# Side-chain swaps in a nanobody against a winged helix-turn-helix protein

A surface that mixes charged and greasy side chains poses a chemical problem: a binder has to cover the hydrophobic parts without cutting off the nearby charges from water or a partner. This site, on a bacterial winged helix-turn-helix domain-containing protein, presented that mixture across helices and loops. Every structure and effect described here was predicted, and none rests on a binding measurement.

Target sequence: MAVPTYDLFIEPVLRYLAAHPEGVSAKDAHEAAADVLCVSDEDRQELLPSGAQLIYKNRAGWAHDRLKRAGLSSSPRRGTWKILRRDLIL

Starting nanobody (VHH) sequence: EVQLVESGGGLVQPGRSLTLSCAASGFTFSSAGMGWYRQAPGKQRELVAAILPGIIIYSDSVKGRFTISRDNAKNSIYLQMNSLRPEDTALYYCAAFPFGSPENYWGQGTQVTVSS

Co-folded model of the target and the binder:
Amino acid sequence: MAVPTYDLFIEPVLRYLAAHPEGVSAKDAHEAAADVLCVSDEDRQELLPSGAQLIYKNRAGWAHDRLKRAGLSSSPRRGTWKILRRDLIL
Amino acid sequence: EVQLVESGGGLVQPGRSLTLSCAASGFTFSSAGMGWYRQAPGKQRELVAAILPGIIIYSDSVKGRFTISRDNAKNSIYLQMNSLRPEDTALYYCAAFPFGSPENYWGQGTQVTVSS
């Protein structure tokens, strides 16, 4: 089973950030999104072709990038993801 | 060159409807995140609605009244605004967040005024 594309990570990441408005570690957000998407332990070990990063972490990161650009979340510091204070309905 | 052109704003009475349109060009439309934002006088710009891959998001203040939609054939997004209230009075902007680009793009805005 392959790791889902980054677009499928967008909703699980956003919902996790909304559930923890104080902010979360990026690592916790990766795991929470992968759990929702049923990414197997085996698939969580797959690396990008470059070998530089695990695929599921990379895709969750791109999902968060899209959320940040849309003004839905922020990275207040390295490794911390936080929902912006707005009333958001999914 | 990226262009975002909003239209459809105007003066309407409370309870009425308007449809905003945003025609886009200069980027791969079908993969871009897009959204509607608004700014009332003296206030910060705020998200109204966004359409991203796999998800549609609304601010709480507009859910149930506003609907964002996308037409890839026309390179356009729309905002259907029903049950308009005076509090919806603002300059409404279209924004685009193209995949693979570091830049975000904004239109010049279209004014919506809801008044008796």

Residues are numbered sequentially along each chain, not by an antibody scheme. Each step made one swap in the running best, which was initially the 116-residue starting design.

## 1. Pro53 to Glu

Binder Pro53, in CDR2, had no assignable contacts, because the starting design could not be placed reliably on the target. The Glu53 variant was predicted to bind far more tightly and became the running best.

Glu53 lay against target Tyr6, Asp7, Ile10 and Arg66, with a hydrogen bond to Tyr6 and a salt bridge to Arg66. A carboxylate long enough to reach both partners probably anchored the loop.

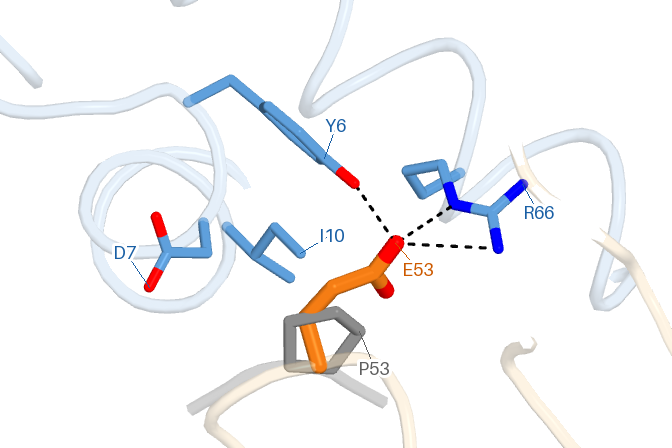
Pro53 to Glu, with the old side chain in gray, the new one in orange, and target Tyr6, Asp7, Ile10 and Arg66 in blue. Dashes in these pictures mark polar contacts in a single prediction; the discussion ignores those that don't recur across predictions.

## 2. Ile55 to Leu

Binder Ile55, also in CDR2, rested on target Ile10 and Glu11. Computationally, the binder carrying Leu55 bound more favorably than the running best, and the swap was carried forward.

Leucine kept those contacts and also reached target Leu90. Moving the branch farther from the backbone seemingly let the same nonpolar volume span helix and loop.

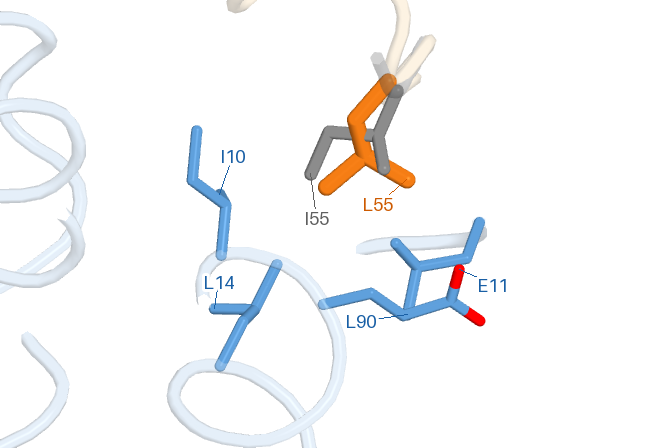
Ile55 to Leu beside target Ile10, Glu11, Leu14 and Leu90.

## 3. Tyr58 to Phe

Binder Tyr58 shared a backbone-to-backbone hydrogen bond with target Ile89. When Phe was introduced, predicted binding was essentially unchanged, and the running best kept Tyr.

The bond persisted, and binder Ile57 gained contact with target Leu72. A link made by the main chain presumably had no need of the hydroxyl.

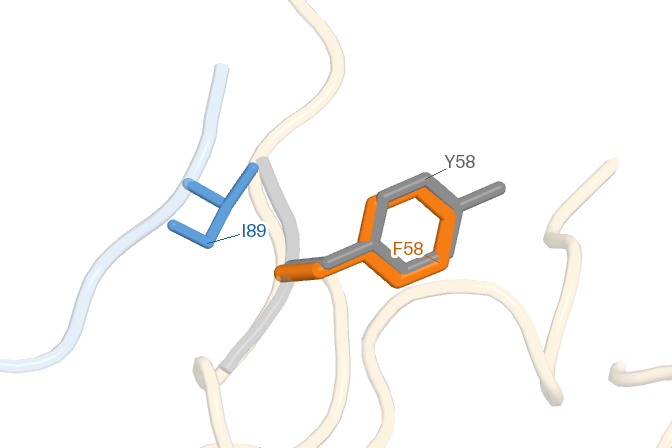
Tyr58 to Phe beside target Ile89.

## 4. Phe97 to Asp

This step examined Asp in place of CDR3's Phe97, which covered target Arg69 and Ala70 and hydrogen-bonded through its backbone to Arg66. Modelled binding was greatly diminished, and the swap was dropped.

No dependable arrangement of the complex emerged. Despite the nearby arginines, a short carboxylate apparently could not replace a broad nonpolar ring.

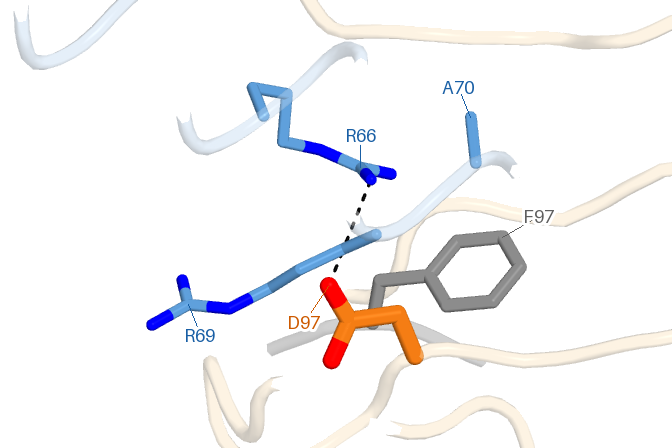
Phe97 to Asp with target Arg66, Arg69 and Ala70.

## 5. Phe97 to Ala

Alanine trimmed away the same ring from target Arg69 and Ala70 without adding charge. The variant's predicted engagement faded sharply, so Phe97 stayed.

Again the binder could not be placed with confidence. Since a neutral replacement also fared badly, loss of the ring was the likely common cause.

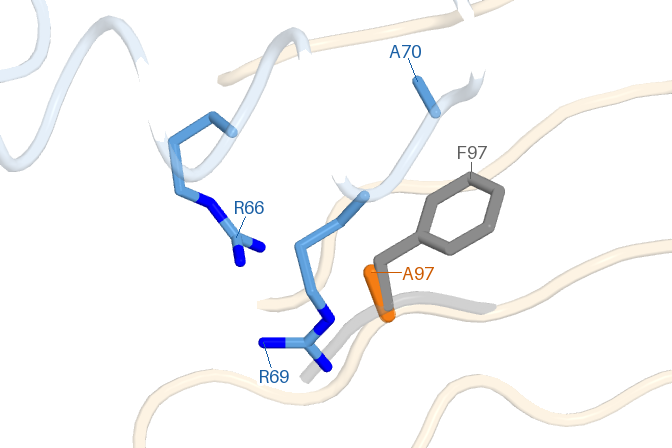
Phe97 to Ala, laid onto the earlier design's pose, with target Arg66, Arg69 and Ala70.

## 6. Phe99 to Val

Binder Phe99, in CDR3, nestled against target Tyr6, Trp62 and Arg66. Valine left the computed hold looser than that of the running best and was not kept.

Val99 only grazed Tyr6 and Arg66, and binder Glu53 lost its packing and salt bridge with Arg66. The phenyl ring may have both filled this aromatic patch and steadied the arginine.

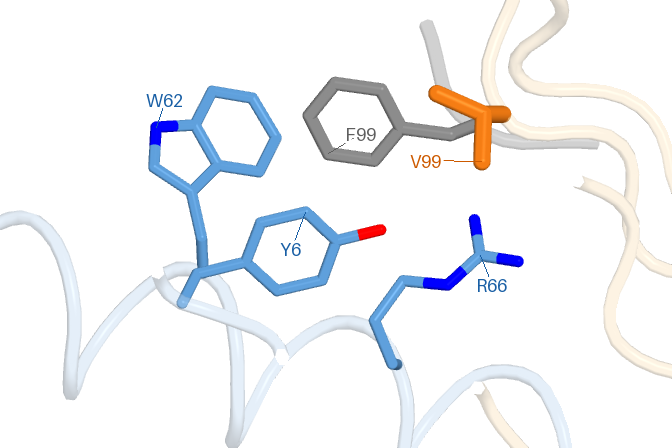
Phe99 to Val with target Tyr6, Trp62 and Arg66.

## 7. Glu53 to Asp

This swap shortened binder Glu53, which touched target Tyr6, Asp7, Ile10 and Arg66, while preserving its charge. The variant was expected to bind far less tightly than the running best and was set aside.

Asp53 still hydrogen-bonded to Tyr6 and touched Asp7, but it lost Ile10 and Arg66, although binder Leu52 now met Ile10. Charge without reach appeared insufficient.

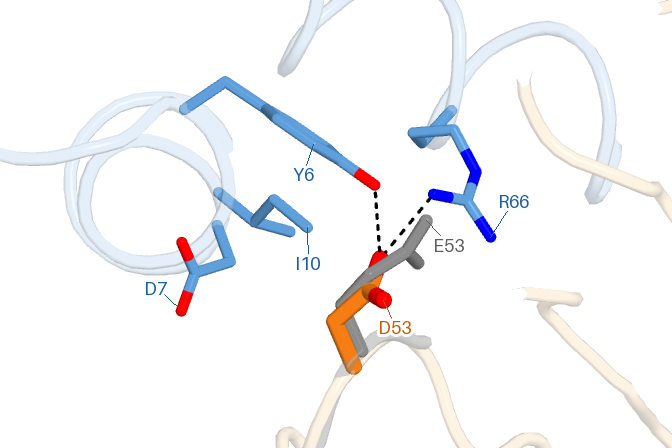
Glu53 to Asp among target Tyr6, Asp7, Ile10 and Arg66.

## 8. Glu53 to Gly

Glycine removed the binder side chain that linked target Tyr6 and Arg66. Computationally, this variant bound much less favorably than the running best, which kept Glu53.

Gly53 merely brushed target Asp7 and Ile10. Hydrogen bonds from binder Phe97 to target Arg66 and from binder Asn104 to the target's Arg69 backbone also vanished, suggesting that the disturbance spread to CDR3. Binder Glu46 no longer sat near the like charge of target Asp87, but any relief was outweighed.

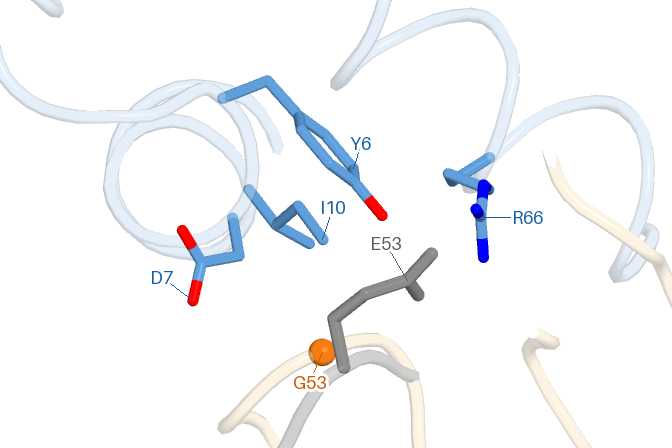
Glu53 to Gly among target Tyr6, Asp7, Ile10 and Arg66.

## 9. Ile56 to Gln

Binder Ile56, in CDR2, made only glancing contact with target Ile89 and Leu90. When Gln was introduced, predicted binding was weakened, and Ile56 was retained.

Gln56 touched the same residues just as lightly, so local contacts did not explain the result. Elsewhere, binder Leu52 and Ile57 gained target Ile10 and Leu72 respectively, while Glu53 lost its packing and salt bridge with Arg66, hinting at a shifted loop.

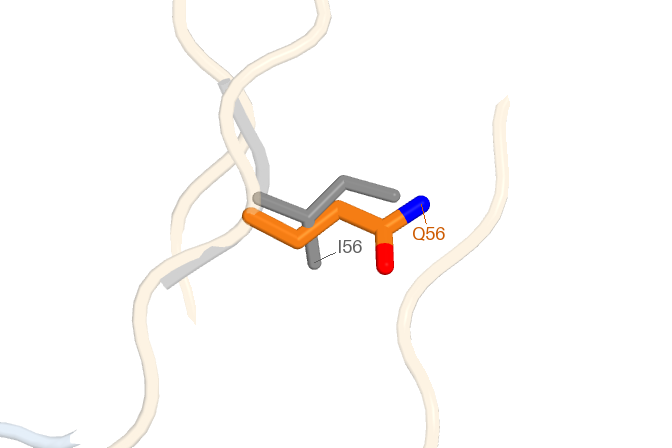
Ile56 to Gln, with no target residue near enough to be drawn.

## 10. Pro98 to Phe

Here Phe was examined in place of CDR3's Pro98, whose backbone hydrogen-bonded to target Arg69. Computed binding was severely diminished, and the swap was discarded.

The variant had no trustworthy bound position. Proline restricts the backbone, so it may have held CDR3 in a shape that suited the target.

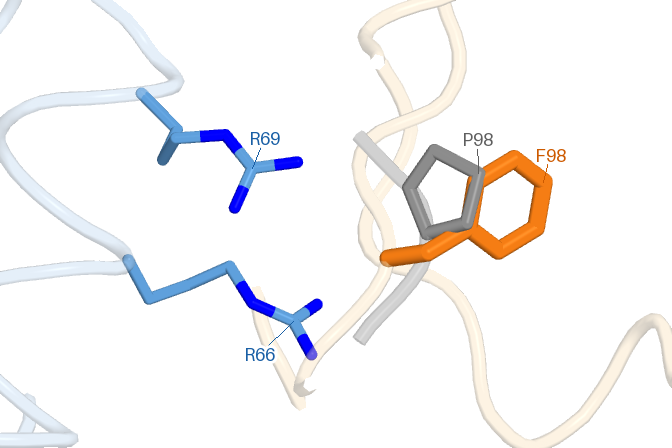
Pro98 to Phe near target Arg66 and Arg69.

## 11. Leu55 to Tyr

Tyrosine replaced binder Leu55, which sat against target Ile10, Glu11 and Leu90. Modelled engagement fell away steeply, and the running best was unchanged.

The prediction settled on no convincing complex. A long, rigid phenol was plausibly too bulky for the space that leucine occupied.

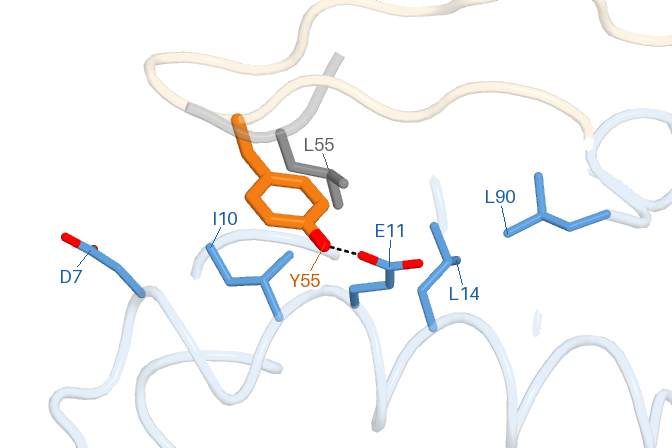
Leu55 to Tyr with target Asp7, Ile10, Glu11, Leu14 and Leu90.

## 12. Ser101 to Glu

Binder Ser101, in CDR3, hydrogen-bonded through its backbone to target Arg69. Glutamate left the predicted hold about as it was, and Ser101 remained.

Glu101 made the same bond and gained no salt bridge. The side chain probably mattered little where the main chain made the contact.

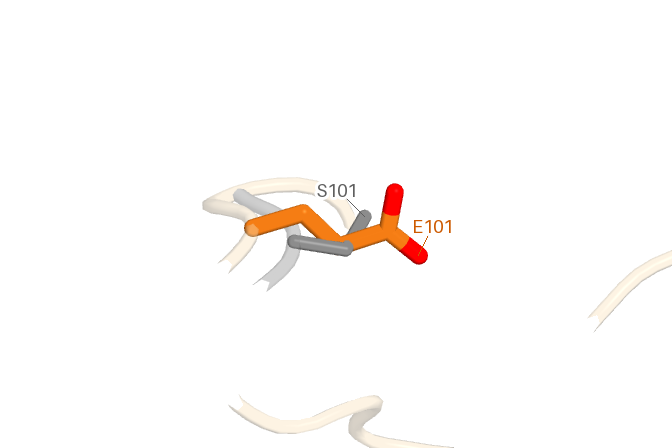
Ser101 to Glu, with no target residue close enough to appear.

## 13. Pro98 to Glu

This swap put an acid at binder Pro98, another backbone partner of target Arg69. The variant was predicted to bind much less tightly than the running best and was rejected.

Its placement on the target was uncertain. With aromatic and acidic replacements faring alike, the loss of proline's constraint was the simplest inference.

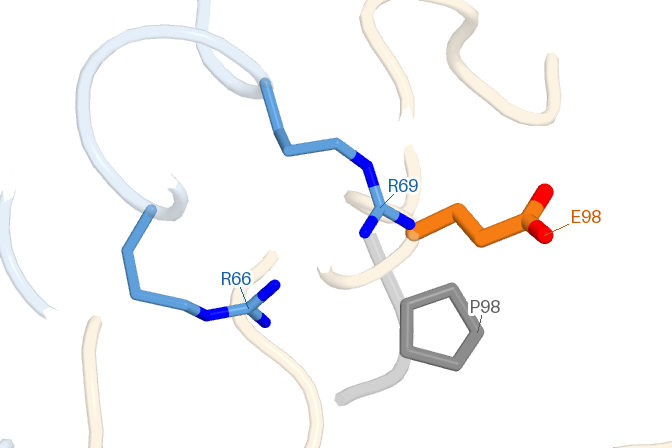
Pro98 to Glu, laid onto the earlier design's pose, near target Arg66 and Arg69.

## 14. Leu55 to Asn

Asparagine brought a polar group of similar size to where binder Leu55 met target Ile10, Glu11 and Leu90. Computationally, this binder bound far less favorably, so Leu55 stayed.

Asn55 kept Ile10 and hydrogen-bonded to the backbone of target Asp7, but lost Glu11 and Leu90, the latter now touched by binder Ile57. The new bond apparently could not repay the lost nonpolar packing and the cost of stripping water from an amide.

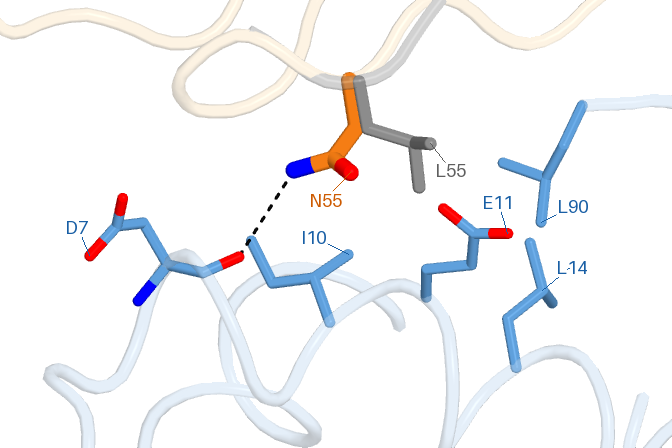
Leu55 to Asn with target Asp7, Ile10, Glu11, Leu14 and Leu90.

## 15. Leu52 to Thr

Binder Leu52, in CDR2, leaned on target Leu67 and Ala70. When Thr was introduced, predicted binding was greatly weakened, and the swap went no further.

No reliable complex was obtained. Shorter and more polar, threonine probably left this hydrophobic stretch of helix poorly covered.

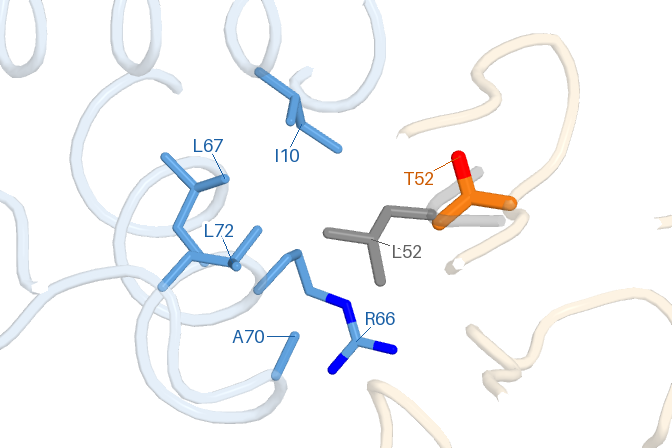
Leu52 to Thr, laid onto the earlier design's pose, with target Ile10, Arg66, Leu67, Ala70 and Leu72.

## 16. Ile57 to Phe

This step examined Phe in place of CDR2's Ile57, which contacted target Leu14 and Leu88. Modelled binding was strongly diminished, and Ile57 was kept.

The ring retained both partners and added target Leu72 and Leu90. However, binder Tyr58 lost its backbone bond to target Ile89, Glu53 its packing against Arg66, and Glu46 its closeness to Asp87. The extra bulk may have wedged the chains apart even while touching more residues.

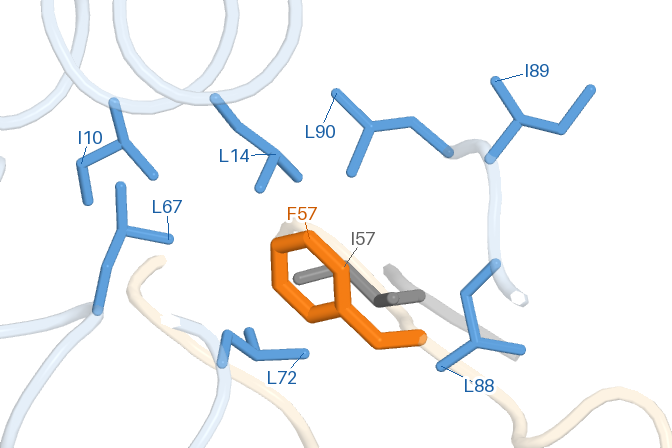
Ile57 to Phe amid target Ile10, Leu14, Leu67, Leu72, Leu88, Ile89 and Leu90.

## 17. Glu53 to Pro

Proline returned in place of binder Glu53, the partner of target Tyr6 and Arg66, this time with Leu55 present. Predicted engagement dropped far below that of the running best, which stood.

Pro53 touched only target Asp7 and Ile10. Binder Leu52 traded target Ala70 for Ile10, Ile57 gained Leu72 and Leu90, and Phe97 lost its bond to Arg66. Rearranged nonpolar contacts seemed no substitute for the polar anchor.

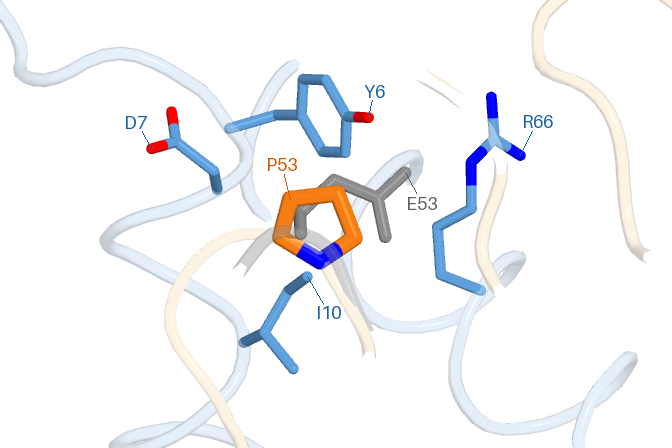
Glu53 to Pro among target Tyr6, Asp7, Ile10 and Arg66.

## 18. Glu53 to Ile

Isoleucine offered pure hydrocarbon where binder Glu53 lay against target Tyr6, Asp7, Ile10 and Arg66. It left the computed hold far looser and was not adopted.

The binder found no well-defined position. Isoleucine's side chain can form neither a hydrogen bond nor a salt bridge, which likely accounted for the loss.

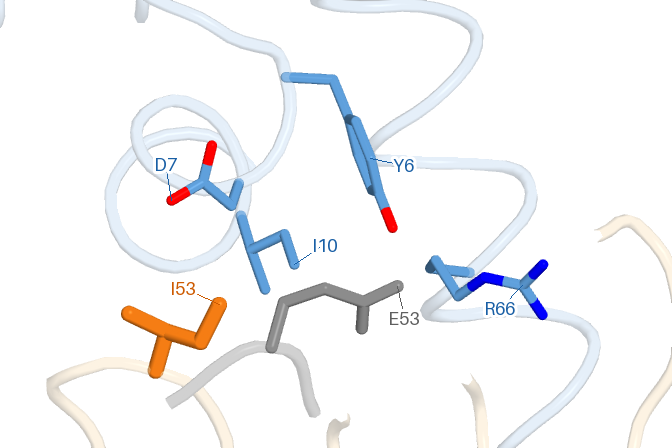
Glu53 to Ile among target Tyr6, Asp7, Ile10 and Arg66.

## 19. Phe99 to Trp

Tryptophan enlarged the ring of binder Phe99, which adjoined target Tyr6, Trp62 and Arg66. The variant was expected to bind far less tightly than the running best, so Phe99 remained.

Trp99 touched the same residues, leaving the drop unexplained by contacts. The larger indole may have fitted only with strain.

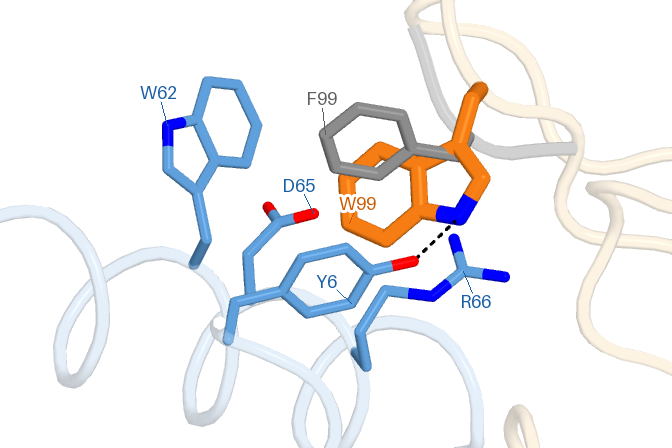
Phe99 to Trp with target Tyr6, Trp62, Asp65 and Arg66.

## What this target wants from a binder

The best design overall carried Pro53 to Glu and Ile55 to Leu. It was predicted to bind far better than the start, with a confidently modelled interface.

Final sequence: EVQLVESGGGLVQPGRSLTLSCAASGFTFSSAGMGWYRQAPGKQRELVAAILEGLIIYSDSVKGRFTISRDNAKNSIYLQMNSLRPEDTALYYCAAFPFGSPENYWGQGTQVTVSS

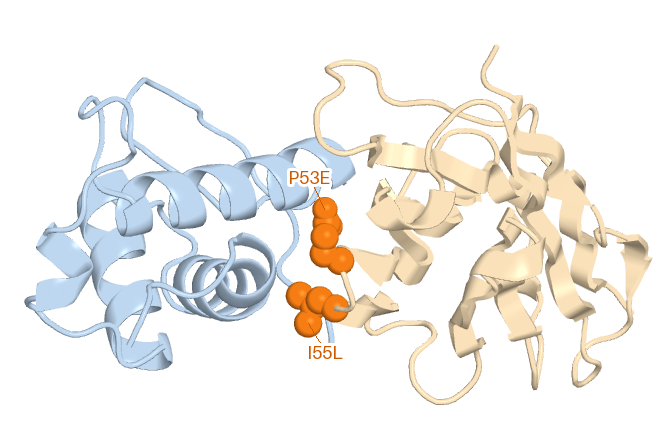
The whole final complex, with the target in pale blue, the binder in pale orange and the side chains that differ from the start as orange spheres.

The predictions favored glutamate at binder position 53, with the charge and length to join target Tyr6 and Arg66. Around it they favored medium-sized aliphatic side chains: Leu52 on target Leu67 and Ala70, Leu55 between Ile10 and Leu90, and Ile57 on Leu14 and Leu88. In CDR3 they preferred phenylalanine at 97, over target Arg69 and Ala70, and at 99, against Tyr6, Trp62 and Arg66, with proline between them.

Binder positions 58 and 101 made backbone contacts and each tolerated the one swap tried. Binder Glu103 and Asn104 also bonded to target Arg69, and framework residues met Ala70, Leu72, Asp87 and Ile89, but these binder positions were not varied.

The predictions argued against shortening or removing the acid at 53, shrinking either phenylalanine, replacing Pro98, putting polar side chains at 52, 55 or 56, and fitting bulkier aromatic ones at 55, 57 or 99.